# Minibinder design against a Bacilli acetyltransferase

Target acetyltransferase: MDYVINNLLPSHEALQELYLSVGWHIYVARNKNMQLLLKNAYTYVTAWHDEQLIGLCRVISDGLTIAYIQDILIRPEFQNKGLGSHLIKDISQQLEGMRQIVLITDATSETIAFYKANQLKVLDE

Starting binder: MSILDIFLDALEELGLDVAEFASSPPSEEEAEELKKAFERAAEERGYTVVSFKIEEVELGGKKYFVLIASFRRKGSSEPPDQFIFIYRPKQ

The two are predicted to dock like this:
Amino acid sequence: MDYVINNLLPSHEALQELYLSVGWHIYVARNKNMQLLLKNAYTYVTAWHDEQLIGLCRVISDGLTIAYIQDILIRPEFQNKGLGSHLIKDISQQLEGMRQIVLITDATSETIAFYKANQLKVLDE
Amino acid sequence: MSILDIFLDALEELGLDVAEFASSPPSEEEAEELKKAFERAAEERGYTVVSFKIEEVELGGKKYFVLIASFRRKGSSEPPDQFIFIYRPKQ
């Protein structure tokens, strides 16, 4: 199945459709302008099939030491075809030198607070 | 080079993409296979796995599974680099 990975900014509506397709309704309900999720990210990549947004991955980072890979979203009909790994591989070169990489598949405030509250514990190993 | 590449290599060895990996925490047996895949992938890239664990933590009434893998570049005295994966809580 053909798709392309690039950095084109999807429309607000395309983002809504993608998030709804994977059941992430709270993101759609809470964000009046979903493009800001990508515009304010350290970096992101998007995947497209026939001009339809079929996947994305976005990263929050200081650009130096730690990166949070917040969302890895893939439309269900494109799952299990290696797209998730391809999105992450495209991102990985931009994360060279990061000493900590956190991957969060459900980027709720609760999940982020959990990581922050436990940061010292994971670093002591 | 990114420690993220170690993660990607381990998934490729196991025939998983990121979406399959993210769908649920592994069983005890699956975790051993994953640990060995991480170890092999790290070795090929000049790293040693210093720690690999999956912990269950409860926060706000939800259970979270957290995979924590630490890697040290061979010959380095620096603190290990860390890869942390937070699985979606079960509803």

All structures and effects on binding described here were computed, not measured.

## Strands and first helix

With asparagine in place of the binder's Tyr64, binding was expected to stay level with the starting design, which remained the current lead. Tyr64, on the second strand, had rested against the target's Thr111, whereas asparagine found no lasting partner. That contact appeared dispensable.

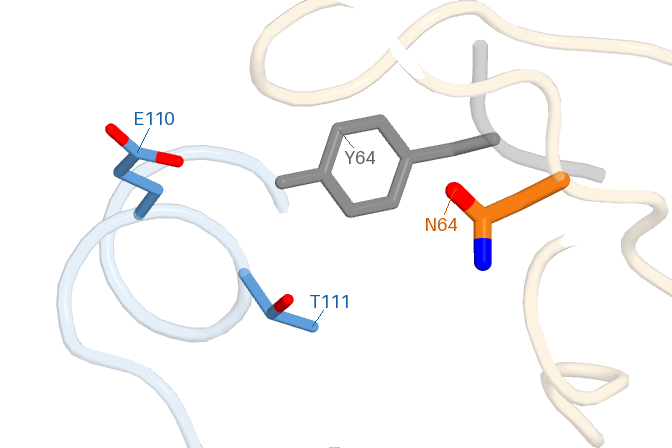
Asparagine in place of Tyr64 near target Glu110 and Thr111, with the old side chain gray, the new one orange and target residues blue. These views use one predicted model apiece and draw its polar contacts as dashes; the text counts only contacts that most of the models share.

Glycine in place of Ser51 gave a mutant predicted to bind as tightly as the current lead, and it was not kept. Neither residue at this first-strand position touched the target consistently, so there was probably little to lose.

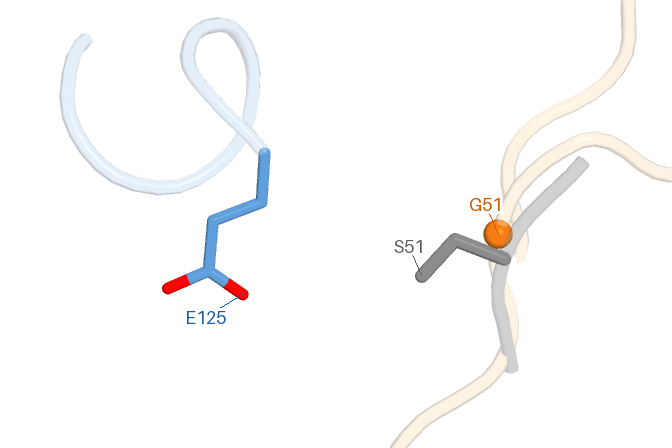
Glycine in place of Ser51, with target Glu125.

Introducing serine in place of Leu8 led to looser predicted binding, and leucine stayed. From the binder's first helix, it had lain against Ser85, Ile88 and Lys89 on a target helix. Serine reached only Lys89, and the binder shifted. A small polar side chain probably could not replace leucine's hydrophobic cover over Ile88.

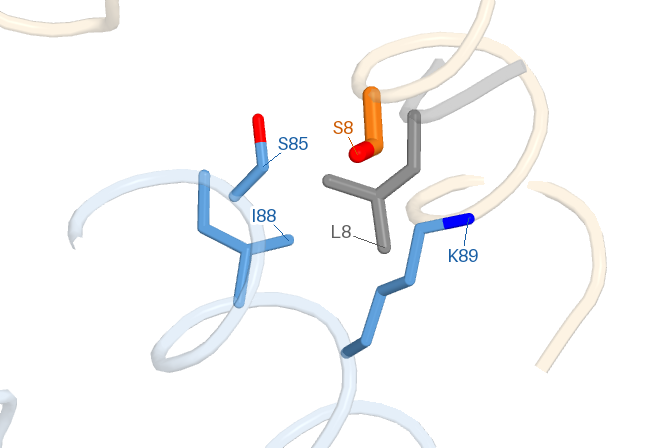
Serine in place of Leu8, with target Ser85, Ile88 and Lys89.

Taken alone, valine in place of Ile84 was predicted to bind about as well as the current lead, and was set aside. This residue belongs to the binder's third strand, which paired with a target strand. Valine kept the backbone hydrogen bonds to the target's Ile101 and Leu103 and the packing on Val102 and Tyr115, losing only Val122. The preserved pairing and hydrophobic character may explain the tolerance.

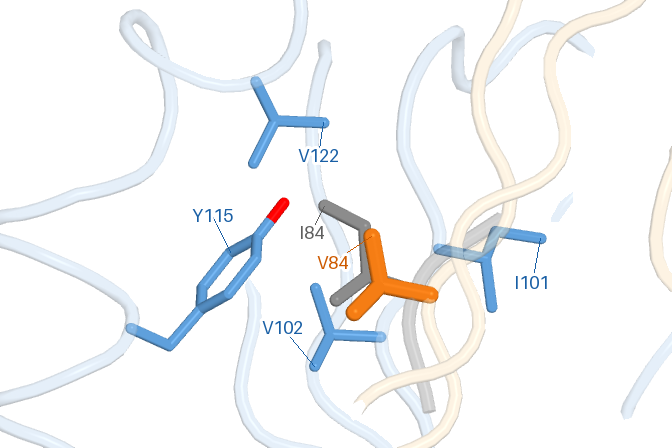
Valine in place of Ile84, with target Ile101, Val102, Tyr115 and Val122.

## The N-terminus and the face around target Phe114

With serine in place of Met1, the modelled interaction gained strength, and this mutant became the current lead. Methionine had offered only a backbone hydrogen bond to the target's Glu96. Serine kept it, added backbone hydrogen bonds to the target's Ser92, and nestled against Ser92 and Leu95. The binder also shifted, bringing its Ile3 onto the target's Arg99. A smaller residue may have let the chain end settle closer.

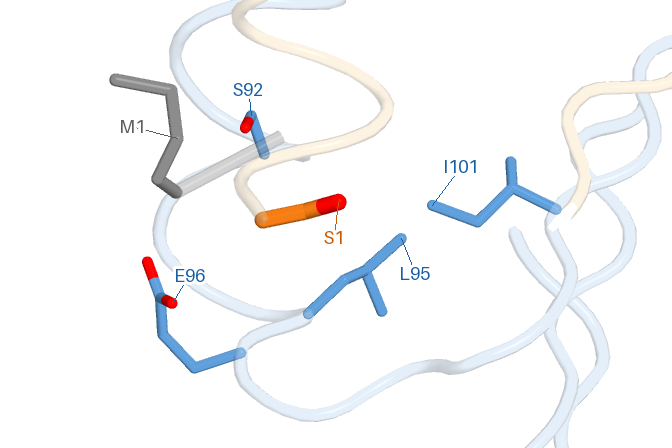
Serine in place of Met1, with target Ser92, Leu95, Glu96 and Ile101.

Predicted binding improved with histidine in place of Leu59, and the change was carried forward. In the current lead, this first-strand leucine had no persistent target contact. Histidine lay against the target's Phe114, a plausible fit for a flat ring. The binder moved too: its Val57 reached Phe114 and its Phe7 reached the target's Leu103, while its Asp17 lost hydrogen bonds to the target's Ser85. The gain may therefore have extended beyond the ring itself.

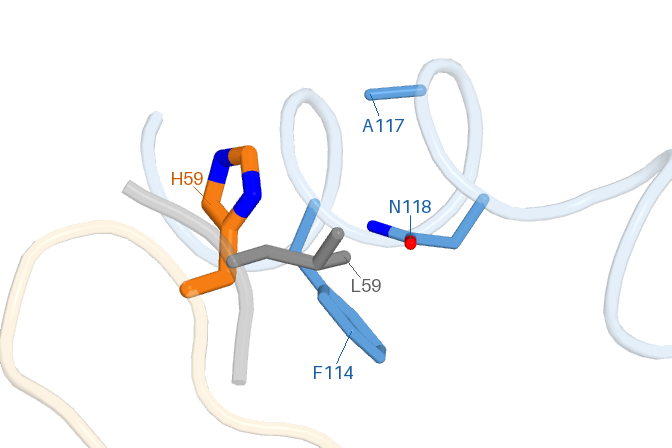
Histidine in place of Leu59, with target Phe114, Ala117 and Asn118, and the old binder laid onto the new pose.

With tyrosine in place of the binder's Arg88, binding was expected to match the current lead, which was retained. Both side chains, in the loop after the third strand, leaned on the target's Asp106. A positive charge there seemed unnecessary.

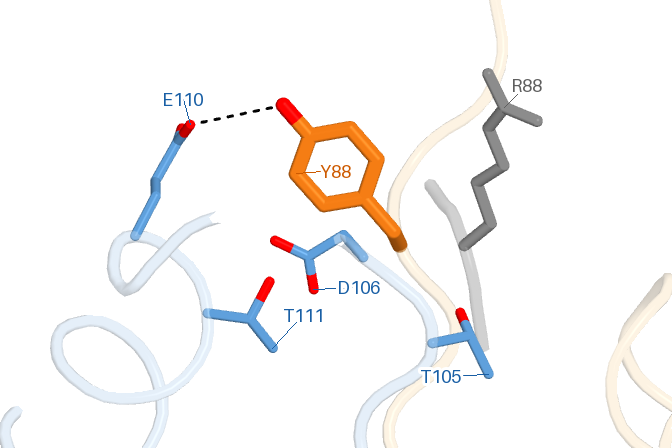
Tyrosine in place of Arg88, with target Thr105, Asp106, Glu110 and Thr111.

Tryptophan in place of Tyr64 produced a mutant modelled as no tighter or looser than the current lead, so tyrosine stayed. By then tyrosine rested on the target's Phe114, and the larger ring also covered Glu110 and Thr111, though minor contacts elsewhere disappeared. Together with the asparagine result, this suggested that side-chain size mattered little here.

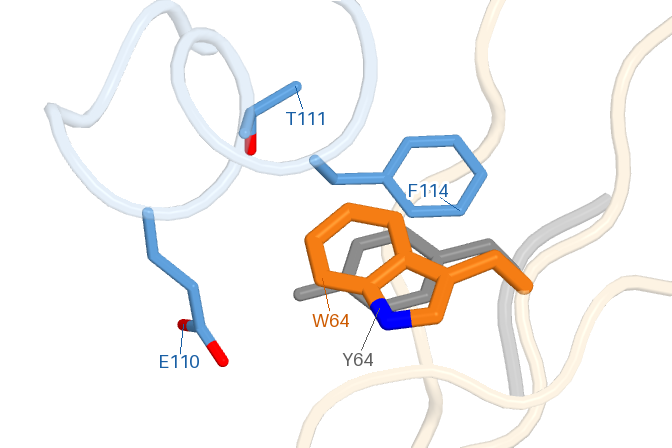
Tryptophan in place of Tyr64, with target Glu110, Thr111 and Phe114.

## The helices and the paired strand

Introducing isoleucine in place of Val18 left predicted binding steady, and the change was dropped. Valine, on the binder's second helix, had touched the target's Gly84, Ser85 and Ile88. Isoleucine kept Gly84 and Ile88, so either branched hydrophobic residue apparently served.

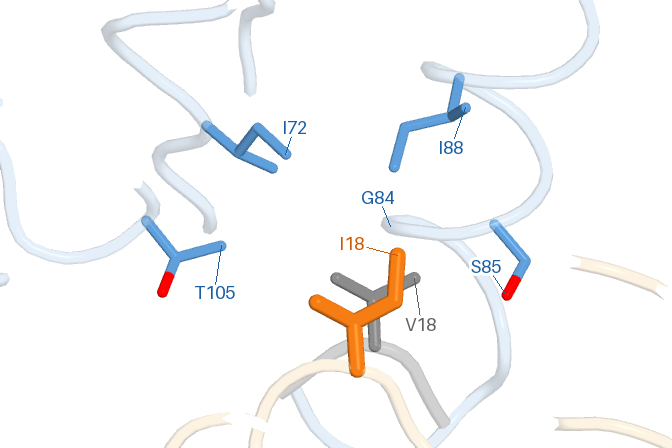
Isoleucine in place of Val18, with target Ile72, Gly84, Ser85, Ile88 and Thr105.

A mutant combining threonine in place of Leu4, serine in place of Asp5 and methionine in place of Ile84 was predicted to bind less tightly than the current lead, and was discarded. On the first helix, Leu4 had fitted among the target's Ile69, Ile88, Ser92 and Ile101, of which threonine touched only Ser92. Serine lost the hydrogen bond from Asp5 to that same target residue. Methionine preserved the strand pairing and Val102 contact, exchanging the target's Leu123 for Tyr115 and Val122. Losing Leu4's hydrophobic packing was a plausible cause, but no change was tested alone.

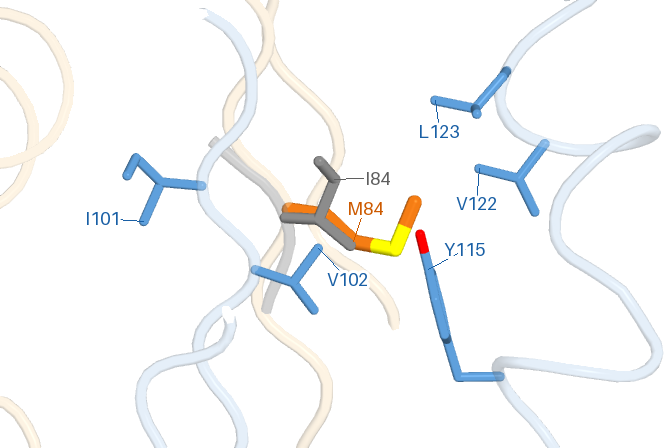
Methionine in place of Ile84, with target Ile101, Val102, Tyr115, Val122 and Leu123.

With glutamate in place of Ala19, leucine in place of Gln82 and methionine in place of Phe85, the computed interaction grew stronger, and all three changes entered the current lead. Alanine, on the second helix, had only grazed the target's Asn80. Glutamate hydrogen-bonded to that residue's backbone and lay against the target's Ile74. On the third strand, leucine kept the backbone bonds to the target's Arg99 and Ile101 and traded a hydrogen bond to Gln100 for packing on Gln100 and Leu123. Methionine held the target's Leu103 but lost Thr105. This mutant alone could not apportion the gain.

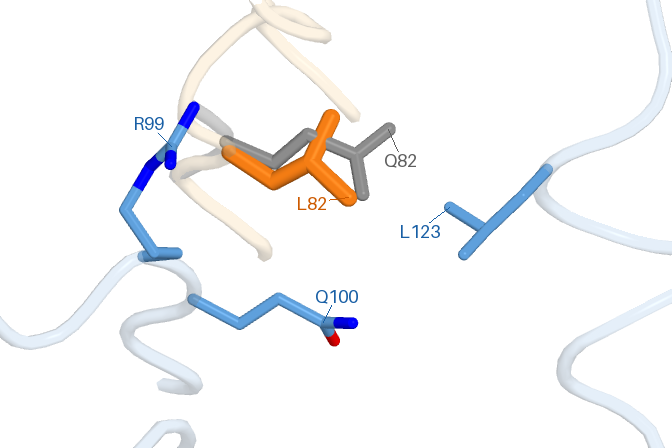
Leucine in place of Gln82, with target Arg99, Gln100 and Leu123.

Predicted binding deteriorated with alanine in place of Glu19, so glutamate stayed. Alanine lost the hydrogen bond to the target's Asn80 and merely brushed Ile74 and Gly84, while the binder's Phe21 and Phe83 came off the target's Leu103. This single reversal showed that Glu19 contributed in the model, probably because it was long enough to both pack and accept a backbone hydrogen bond.

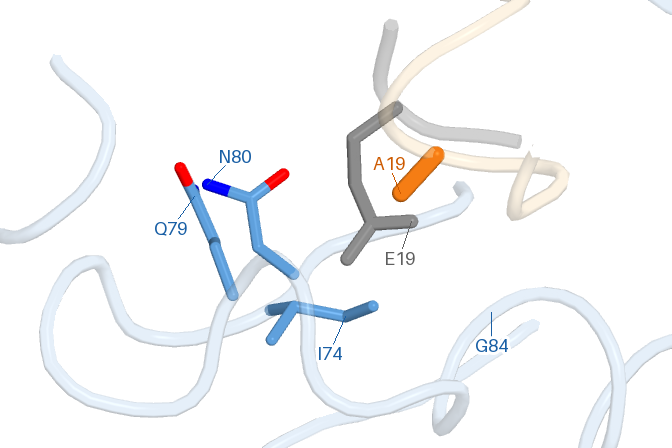
Alanine in place of Glu19, with target Ile74, Gln79, Asn80 and Gly84.

## The first strand and the N-terminal segment

With aspartate in place of Ser51, binding was expected to stay level with the current lead, and serine was retained. Like serine and glycine, aspartate formed no lasting target contact, consistent with a position outside the interface.

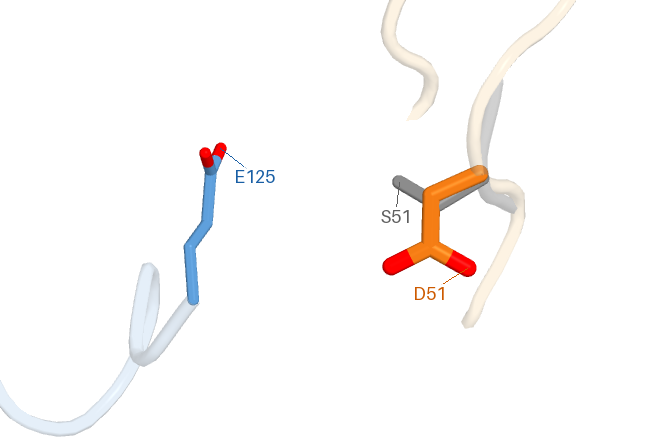
Aspartate in place of Ser51, with target Glu125.

Phenylalanine in place of Lys53 made a looser predicted binder than the current lead and was not adopted. Lysine had reached from the first strand to hydrogen-bond with the backbone of the target's Val122 and Asp124. Phenylalanine, whose side chain cannot donate such bonds, had no stable contact. The binder shifted, and its Phe7 and Phe21 left the target's Leu103, suggesting that lysine had helped hold it in position.

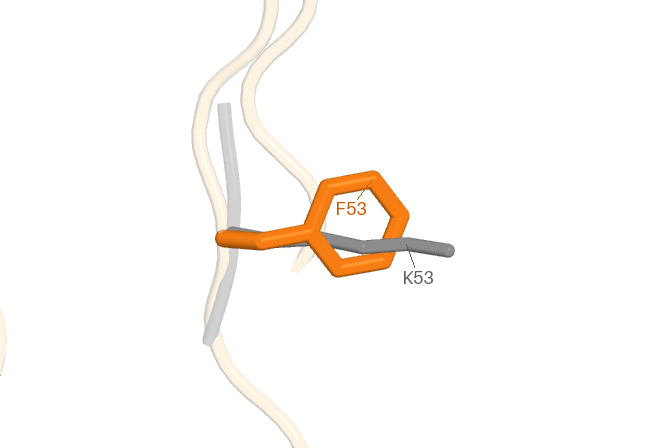
Phenylalanine in place of Lys53, with the old binder laid onto the new pose and no target residue near enough to draw.

Introducing glutamine in place of Phe7 loosened predicted binding, and the current lead stood. The first-helix ring had covered the target's Leu103, whereas glutamine only skimmed Ile88. The binder's Phe21 also lost Leu103. A polar amide was probably a poor substitute in this hydrophobic cluster.

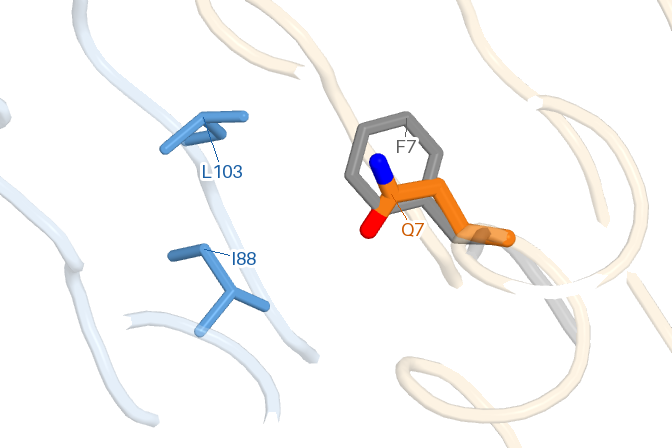
Glutamine in place of Phe7, with target Ile88 and Leu103.

A mutant with methionine in place of Ser1, leucine in place of Phe52 and arginine in place of Lys53 was predicted to bind less tightly than the current lead, and was not kept. Methionine retained the bond to the target's Glu96 but gave up Ser92 and Leu95. Neither residue at binder position 52 engaged the target steadily. Arginine bonded to the backbone of the target's Val122 but not Asp124. The earlier comparison at position 1 made methionine a likely contributor, though the other changes could not be excluded.

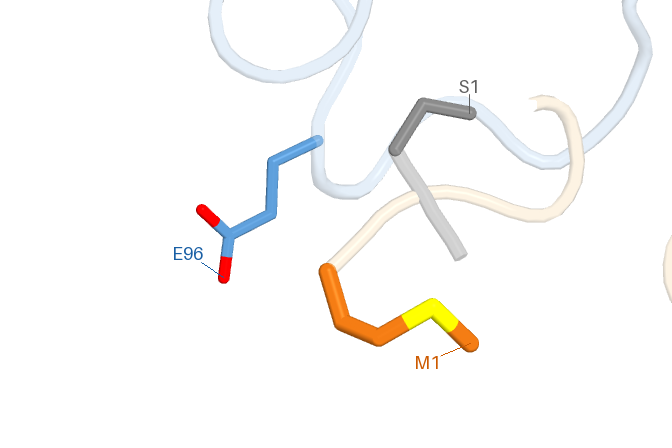
Methionine in place of Ser1, with target Glu96 and the old binder laid onto the new pose.

## What the target wants from a binder

The best design overall: SSILDIFLDALEELGLDVEEFASSPPSEEEAEELKKAFERAAEERGYTVVSFKIEEVEHGGKKYFVLIASFRRKGSSEPPDLFIMIYRPKQ

It carried Ser1, Glu19, His59, Leu82 and Met85, and was predicted to bind far better than the starting design, with a confidently modelled interface.

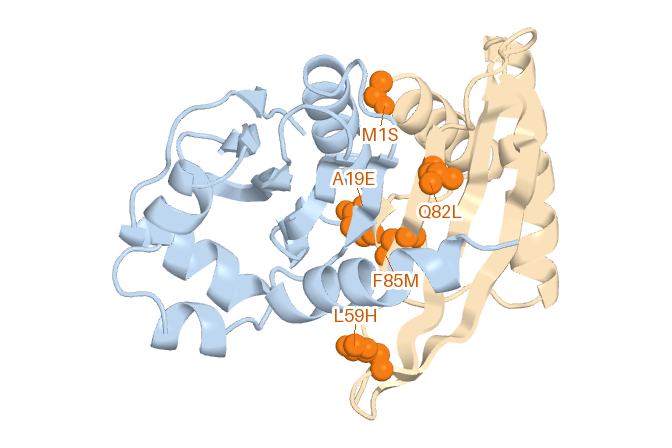
The whole final complex, with the target pale blue, the binder pale orange and side chains that differ from the start as orange spheres.

The predictions favored a binder whose residues 82, 84 and 86 paired through their backbones with the target's Arg99, Ile101 and Leu103, with either isoleucine or valine at binder position 84. Alongside, they favored large hydrophobic side chains on the first helix: Leu8 over the target's Ile88, Phe7 over Leu103 and, less certainly, Leu4 against Ile69 and Ile101.

Around that core, the models preferred a small serine at binder position 1 beside the target's Ser92, histidine at 59 against Phe114, glutamate at 19 to reach the Asn80 backbone, and lysine at 53 to donate hydrogen bonds to the Val122 and Asp124 backbone. Leu82 and Met85 were never assessed separately. Binder positions 18, 51, 64 and 88 tolerated the changes tried without predicted gain. The predictions argued against polar residues at binder positions 7 and 8, methionine at 1, and side chains unable to hydrogen-bond at 19 and 53.